# Side-chain swaps in a minibinder against a bacterial pyrophosphokinase

A phenylalanine at the start of a helix, flanked by proline and threonine, is the most distinctive residue of the surface discussed here. It belongs to the target, bacterial 2-amino-4-hydroxy-6-hydroxymethyldihydropteridine pyrophosphokinase.

Target sequence: MDTETTQSQPLWIALGSNLGDRLAILRGAKKALAKIAGLRLVGSSSLYRTAPVGGPTGQGEYLNAVLQFEATLAPFTLLERCQQIELDFGRERQERWGARTLDLDLIAYGTLCLTTTDLQLPHPRAHERRFVLAPLAELVPTLSLPGQPYRVAELLATLPGEDEVTRATDLLW

Starting 63-residue minibinder: RRWYFTPPDYSELAEEFYRRHRERIRREGLRSPSDLDQLGWQAYLAYQNGDREYYEELLDLLA

Predicted structure:
């Protein structure tokens, strides 16, 4: 293994927003993430509309996506950067709702398995979440998450609720 | 050989890295936690890949 050229690892981050101008929030978050030193954006999924549990409504409906990076940044430093971005976008929306309007989740970082209190990789629930697996399968359908026996596309096919997460072909981001 | 044992948690490696090199860090002004976390991460990856020479080189950077 050549350490000078192989220290980057593939990284997938899931994004979600269900309050405020969701499209503008996700576009801003994508731009902010792409500016982090040690991250290089290499793929963006489509946006997906995700119904809240039990039903579709305009209020509480998510826009979800996944970004793929090549990354050299240490996992806990990456977490801190992501948390700061969430705070920055939540702060811009506080006067209206008082709650966070942007969710960033680290889904997988190479083959790293990490189970600390502050950070779990791969994300412990990614394999159960259609709003993560659908955009992830768009980017990397043959990926196997550490600890999962099936590829992402195969995992997605086993999940219920296929009508609860739909690709937003009318939006670009 | 330690390359065949269970690899360390990168958090523990980074903390041991800080402990071993604390005086040099203070003397040379390496003040960012991110810089030290990054060195620990690269050492972890070198260890995981069996690159003993690079791992030891990274440990020596703060000597």
């Amino acid at each position: 293994m050549d350490t000078e050229t192989t220290q980057s690892q593939p990284l997938w981050i899931a994004l979600g927003s269900n309050l405020g101008d969701r499209l503008a929030i996700l576009r801003g978050a994508k731009k902010a993430l792409a500016k982090i030193a040690g991250l290089r954006l290499v793929g963006s999924s489509s946006l997906y509309r995700t119904a809240p549990v039990g039903g579709p409504t305009g209020q509480g409906e998510y826009l979800n996506a996944v970004l793929q990076f090549e990354a050299t940044l240490a996992p806990f430093t990456l977490l801190e950067r992501c948390q700061q971005i969430e705070l920055d976008f939540g702060r811009e929306r506080q006067e209206r709702w008082g709650a966070r309007t942007l969710d960033l989740d680290l889904i997988a970082y190479g083959t790293l398995c990490l189970t600390t209190t502050d950070l779990q990789l791969p994300h412990p629930r990614a394999h159960e979440r259609r709003f993560v697996l659908a955009p992830l399968a768009e980017l990397v359908p043959t990926l196997s998450l550490p600890g999962q026996p099936y590829r992402v596309a195969e995992l997605l096919a086993t999940l219920p609720g296929e009508d609860e997460v739909t690709r937003a072909t009318d939006l670009l981001w | 050989r330690r390359w065949y044992f269970t690899p360390p948690d990168y958090s523990e490696l980074a903390e041991e890295f800080y402990r071993r090199h604390r005086e040099r860090i203070r003397r040379e002004g390496l003040r960012s936690p991110s810089d030290l976390d990054q060195l620990g991460w690269q050492a972890y990856l070198a260890y995981q890949n069996g690159d003993r020479e690079y791992y030891e080189e990274l440990l020596d950077l703060l000597a």

Every interface was generated by computer, and its binding effects were predicted, not measured. Each round applied swaps to the current lead, the best binder so far. The starting design had no reliable placement on the target.

## Round 1: D37→M, Y44→I, L45→T

The predicted effect of D37→M, Y44→I and L45→T was negative, so the starting design stayed. All three sat in binder helix 2, but neither version docked convincingly, leaving no contacts to explain the difference.

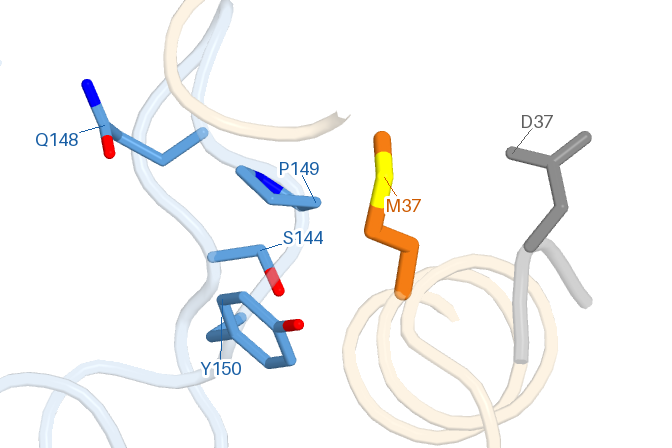
D37→M near target S144, Q148, P149 and Y150, with the old binder laid onto the new pose (old side chain gray, new orange, target residues blue). Dashes in these pictures mark polar contacts in a single prediction; a bond that most other predictions lack is treated as absent in the text.

## Round 2: D37→Y

D37→Y was predicted to be neutral and was not kept. An aromatic ring in place of the short acid left the binder's placement uncertain.

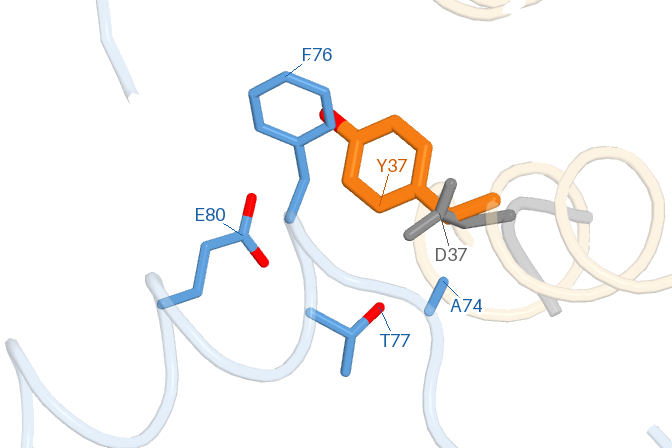
D37→Y with target A74, F76, T77 and E80.

## Round 3: D37→E, Q42→N, Y54→R

With D37→E, Q42→N and Y54→R, the design was expected to be a stronger binder and became the current lead. A defined pose appeared: E37 lay against target A74 and F76 and hydrogen-bonded to the backbone of F76 and T77, and to the T77 side chain. Binder N42 touched target T6, while R54, in helix 3, hydrogen-bonded to target T5.

The first turn of a helix has unpaired backbone NH groups that welcome a carboxylate. Glutamate, one carbon longer than aspartate, may have reached them better, although this round could not separate the three swaps.

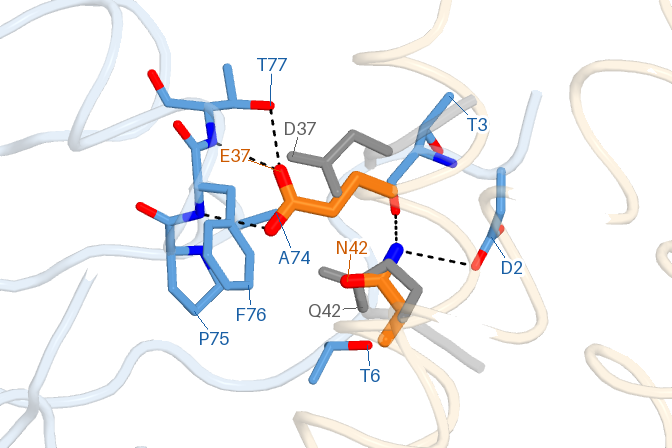
D37→E and Q42→N with target T6, A74, F76 and T77.

## Round 4: R31→I

R31→I was predicted to be beneficial and was carried forward. Neither side chain at this loop position held on to the target, so the contacts did not explain the gain.

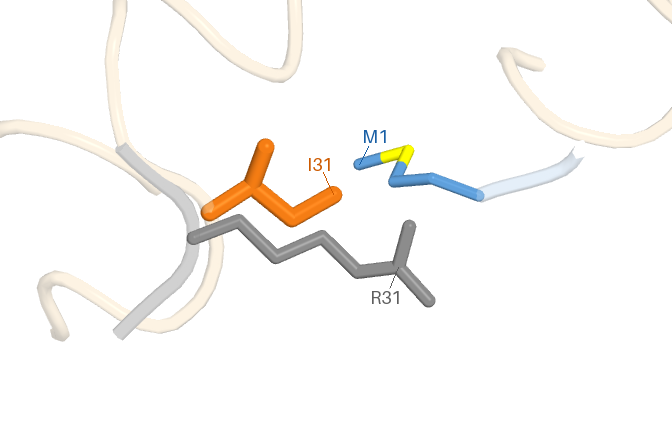
R31→I with target M1.

## Round 5: Y10→F, E37→A, Y44→E

Together, Y10→F, E37→A and Y44→E had a strongly negative predicted effect and were discarded. The variant had no dependable pose. In the current lead, Y10 of helix 1 rested on target P75, F76, L112 and L114, and binder Y44 also covered target L112. Alanine could not reproduce E37's hydrogen bonds, and a charge suits a leucine patch poorly, but the blame could not be divided.

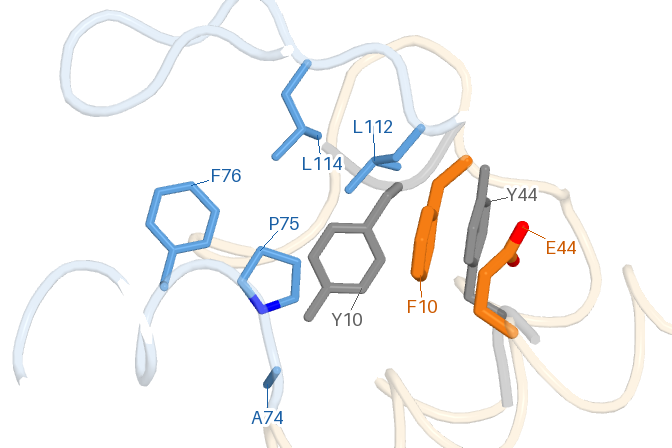
Y10→F and Y44→E with target P75, F76, L112 and L114.

## Round 6: E37→I

E37→I alone was predicted to be highly deleterious, and glutamate stayed. This single swap was enough to unsettle the docking. Branched, nonpolar isoleucine cannot hydrogen-bond to target F76 and T77, which suggests that those bonds anchored the binder.

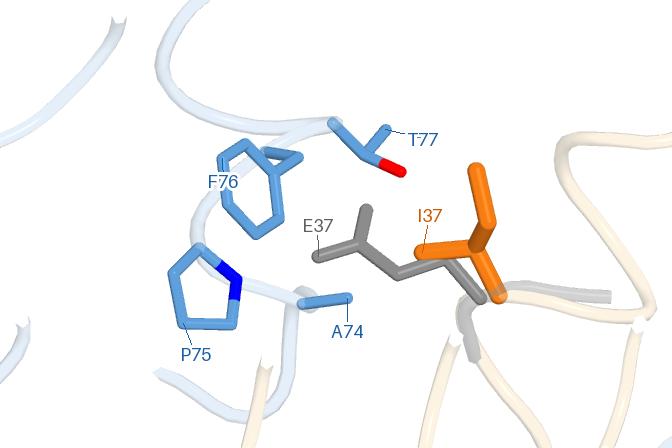
E37→I with target A74, P75, F76 and T77.

## Round 7: A14→L

The predicted effect of A14→L was positive, and it joined the current lead. Alanine in helix 1 had made no lasting contact, whereas leucine reached target F76, probably burying more of the ring. Elsewhere, binder L58 picked up target M1.

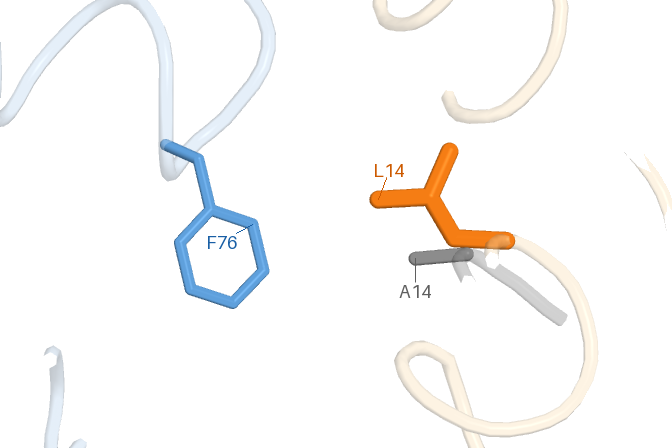
A14→L with target F76.

## Round 8: L14→F

L14→F was expected to give a weaker binder, so leucine remained. Phenylalanine still met target F76, but binder L58 lost target M1. The larger, stiffer ring may have fitted less well and shifted the binder.

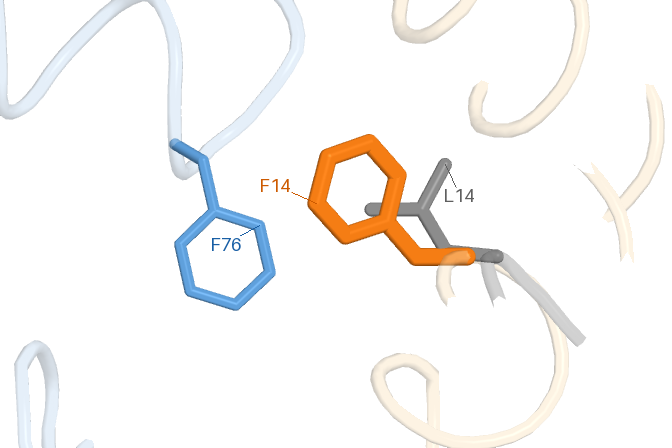
L14→F with target F76.

## Round 9: L14→D, Q38→G, L39→M

L14→D, Q38→G and L39→M were predicted to be severely deleterious and were dropped. No trustworthy pose remained. Previously, Q38 in helix 2 had hydrogen-bonded to the backbone of target T72 and A74 and leaned on L73 and A74, while binder L39 touched target M1. Placing an acid beside target F76 could have hurt, as could glycine, which removes the amide and tends to loosen helices.

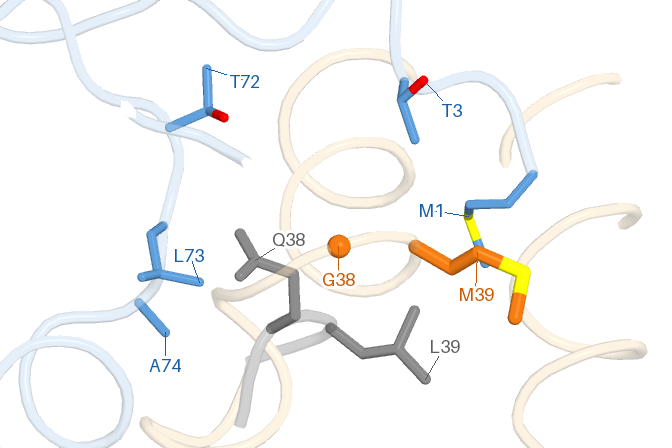
Q38→G and L39→M with target M1, T72, L73 and A74, the variant laid onto the earlier design's pose.

## Round 10: E37→Q, L39→F, R54→L

A much weaker binder was expected from E37→Q, L39→F and R54→L, and the current lead stood. Q37 kept hydrogen bonds to target T77 but lost the bond to F76 and the packing around it. Binder positions 39 and 54 let go of target M1 and D2, respectively. Binder S34 also left target T77, and binder W41 lost its bond to the target T72 backbone. A neutral amide may cap a helix less well than a carboxylate, though that swap was not isolated.

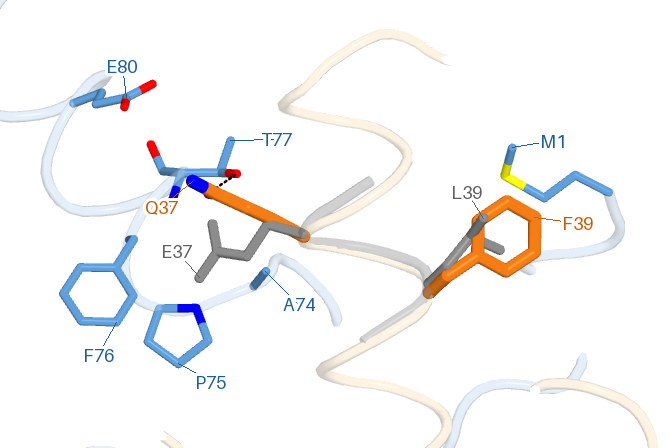
E37→Q and L39→F with target M1, A74, F76 and T77.

## Round 11: S11→V, L59→M, L61→I

S11→V, L59→M and L61→I had a positive predicted effect, and all were adopted. Serine in helix 1 had only grazed target L114 and T116, while valine settled against F76. Binder position 59, in helix 3, stayed out of contact, and both loop position 61 and L58 lost target M1. Extra nonpolar cover on the ring was a plausible source of the gain, and the M1 contacts looked dispensable.

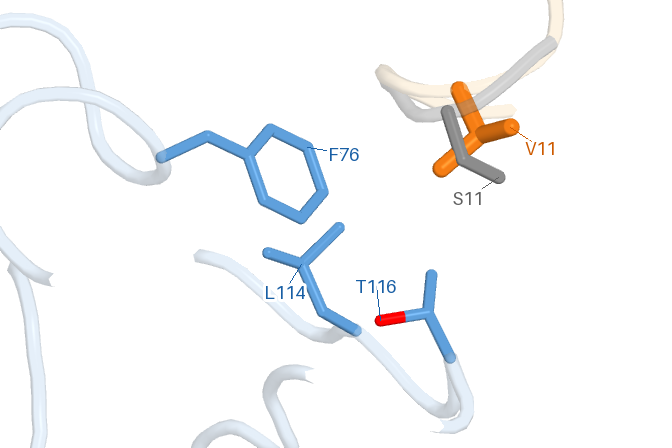
S11→V with target F76, L114 and T116.

## Round 12: D9→S, R24→T, N49→R

The combination of D9→S, R24→T and N49→R was predicted to be beneficial and became the current lead. Binder positions 9 (loop) and 24 (helix 1) had no persistent target partners before or after. Position 49, in helix 2, hydrogen-bonded to target Q7 either way, so the contacts offered no clear reason.

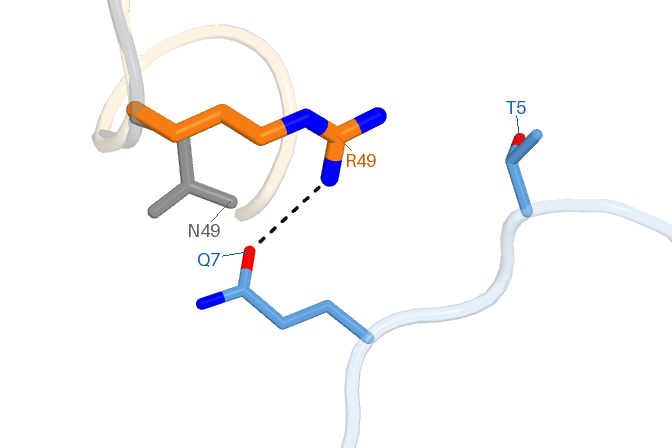
N49→R with target T5 and Q7.

## Round 13: Y10→R, E37→Q, L58→I

For Y10→R, E37→Q and L58→I, the predicted effect was sharply negative, and none was kept. The binder no longer found a clear seat. L58 had been off the interface, so the likelier causes were a charge on the target's P75, F76, L112 and L114 patch and the loss of the binder's carboxylate at 37.

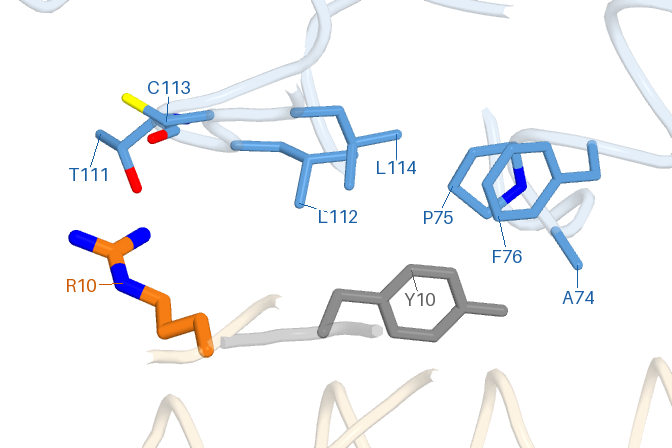
Y10→R with target P75, F76, L112 and L114, the variant laid onto the earlier design's pose.

## Round 14: L14→A, S34→W, R54→M

The variant carrying L14→A, S34→W and R54→M was expected to be a far weaker binder and was set aside. Alanine gave up target F76, and methionine lost a glancing contact with target T5. Tryptophan in helix 2 kept target T77 and added E80, while binder L45 gained target Q7. These additions perhaps could not repay the uncovering of F76, or the bulky indole may itself have fitted poorly.

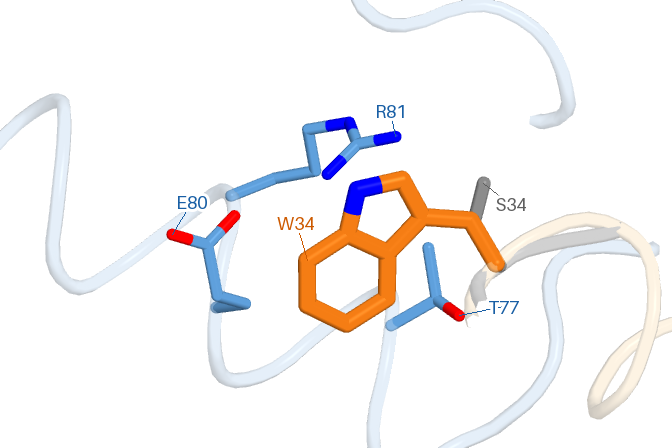
S34→W with target T77, E80 and R81.

## Round 15: E37→M, L45→Q, R49→T

E37→M, L45→Q and R49→T were predicted to be strongly deleterious, leaving the current lead unchanged. Methionine still touched target F76 but made none of glutamate's hydrogen bonds, and binder S34 lost target T77. Where L45 had rested on target Q9, glutamine merely brushed T6, Q7 and Q9. Threonine dropped the bond to target Q7. The result fitted a need for polar anchoring at 37, though any of these losses could have contributed.

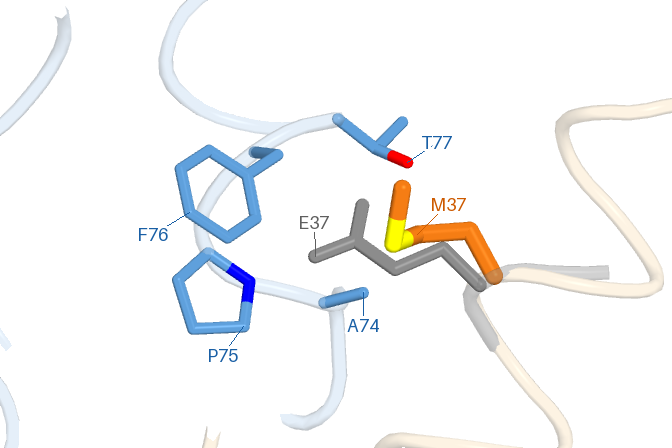
E37→M with target A74, P75, F76 and T77.

## Round 16: R49→Y

R49→Y left predicted binding about the same, so arginine stayed. Tyrosine lay against target Q7 and hydrogen-bonded to Q9 instead, apparently an even trade.

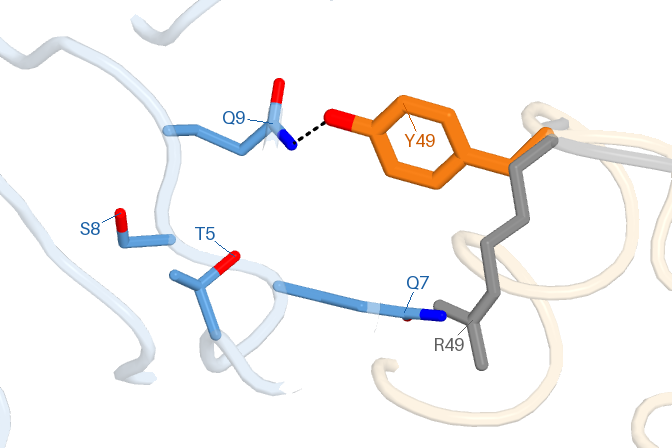
R49→Y with target T5, Q7, S8 and Q9.

## The final design

The best design came from round 12 and was expected to be a far stronger binder than the start, with a confidently modelled interface. It carried D9→S, S11→V, A14→L, R24→T, R31→I, D37→E, Q42→N, N49→R, Y54→R, L59→M and L61→I.

Final sequence: RRWYFTPPSYVELLEEFYRRHRETIRREGLISPSDLEQLGWNAYLAYQRGDRERYEELMDILA

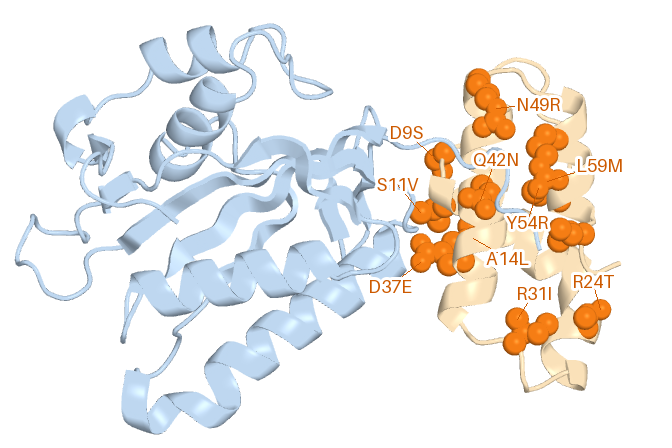
The whole final complex, target pale blue and binder pale orange, with side chains that differ from the start as orange spheres.

## What this target wants

The predictions most clearly favored glutamate at binder position 37, hydrogen-bonded to the start of the target helix at F76 and T77. They also favored nonpolar cover around target F76: tyrosine at binder position 10, valine at 11 and leucine at 14. Of those three, only position 14 was tested alone, and leucine beat both alanine and phenylalanine.

Along binder helix 2, Q38 and W41 supplied hydrogen bonds to the target backbone around T72, W41 and Y44 covered target L112, and S34 and L45 met target T77 and Q9, respectively. Their individual worth was not isolated. Binder position 49 accepted arginine or tyrosine.

The predictions argued against replacing E37, since every variant that did so fell far behind. More tentatively, because these swaps came in groups, they disfavored charges at binder positions 10, 14 and 44, glycine at 38 and tryptophan at 34.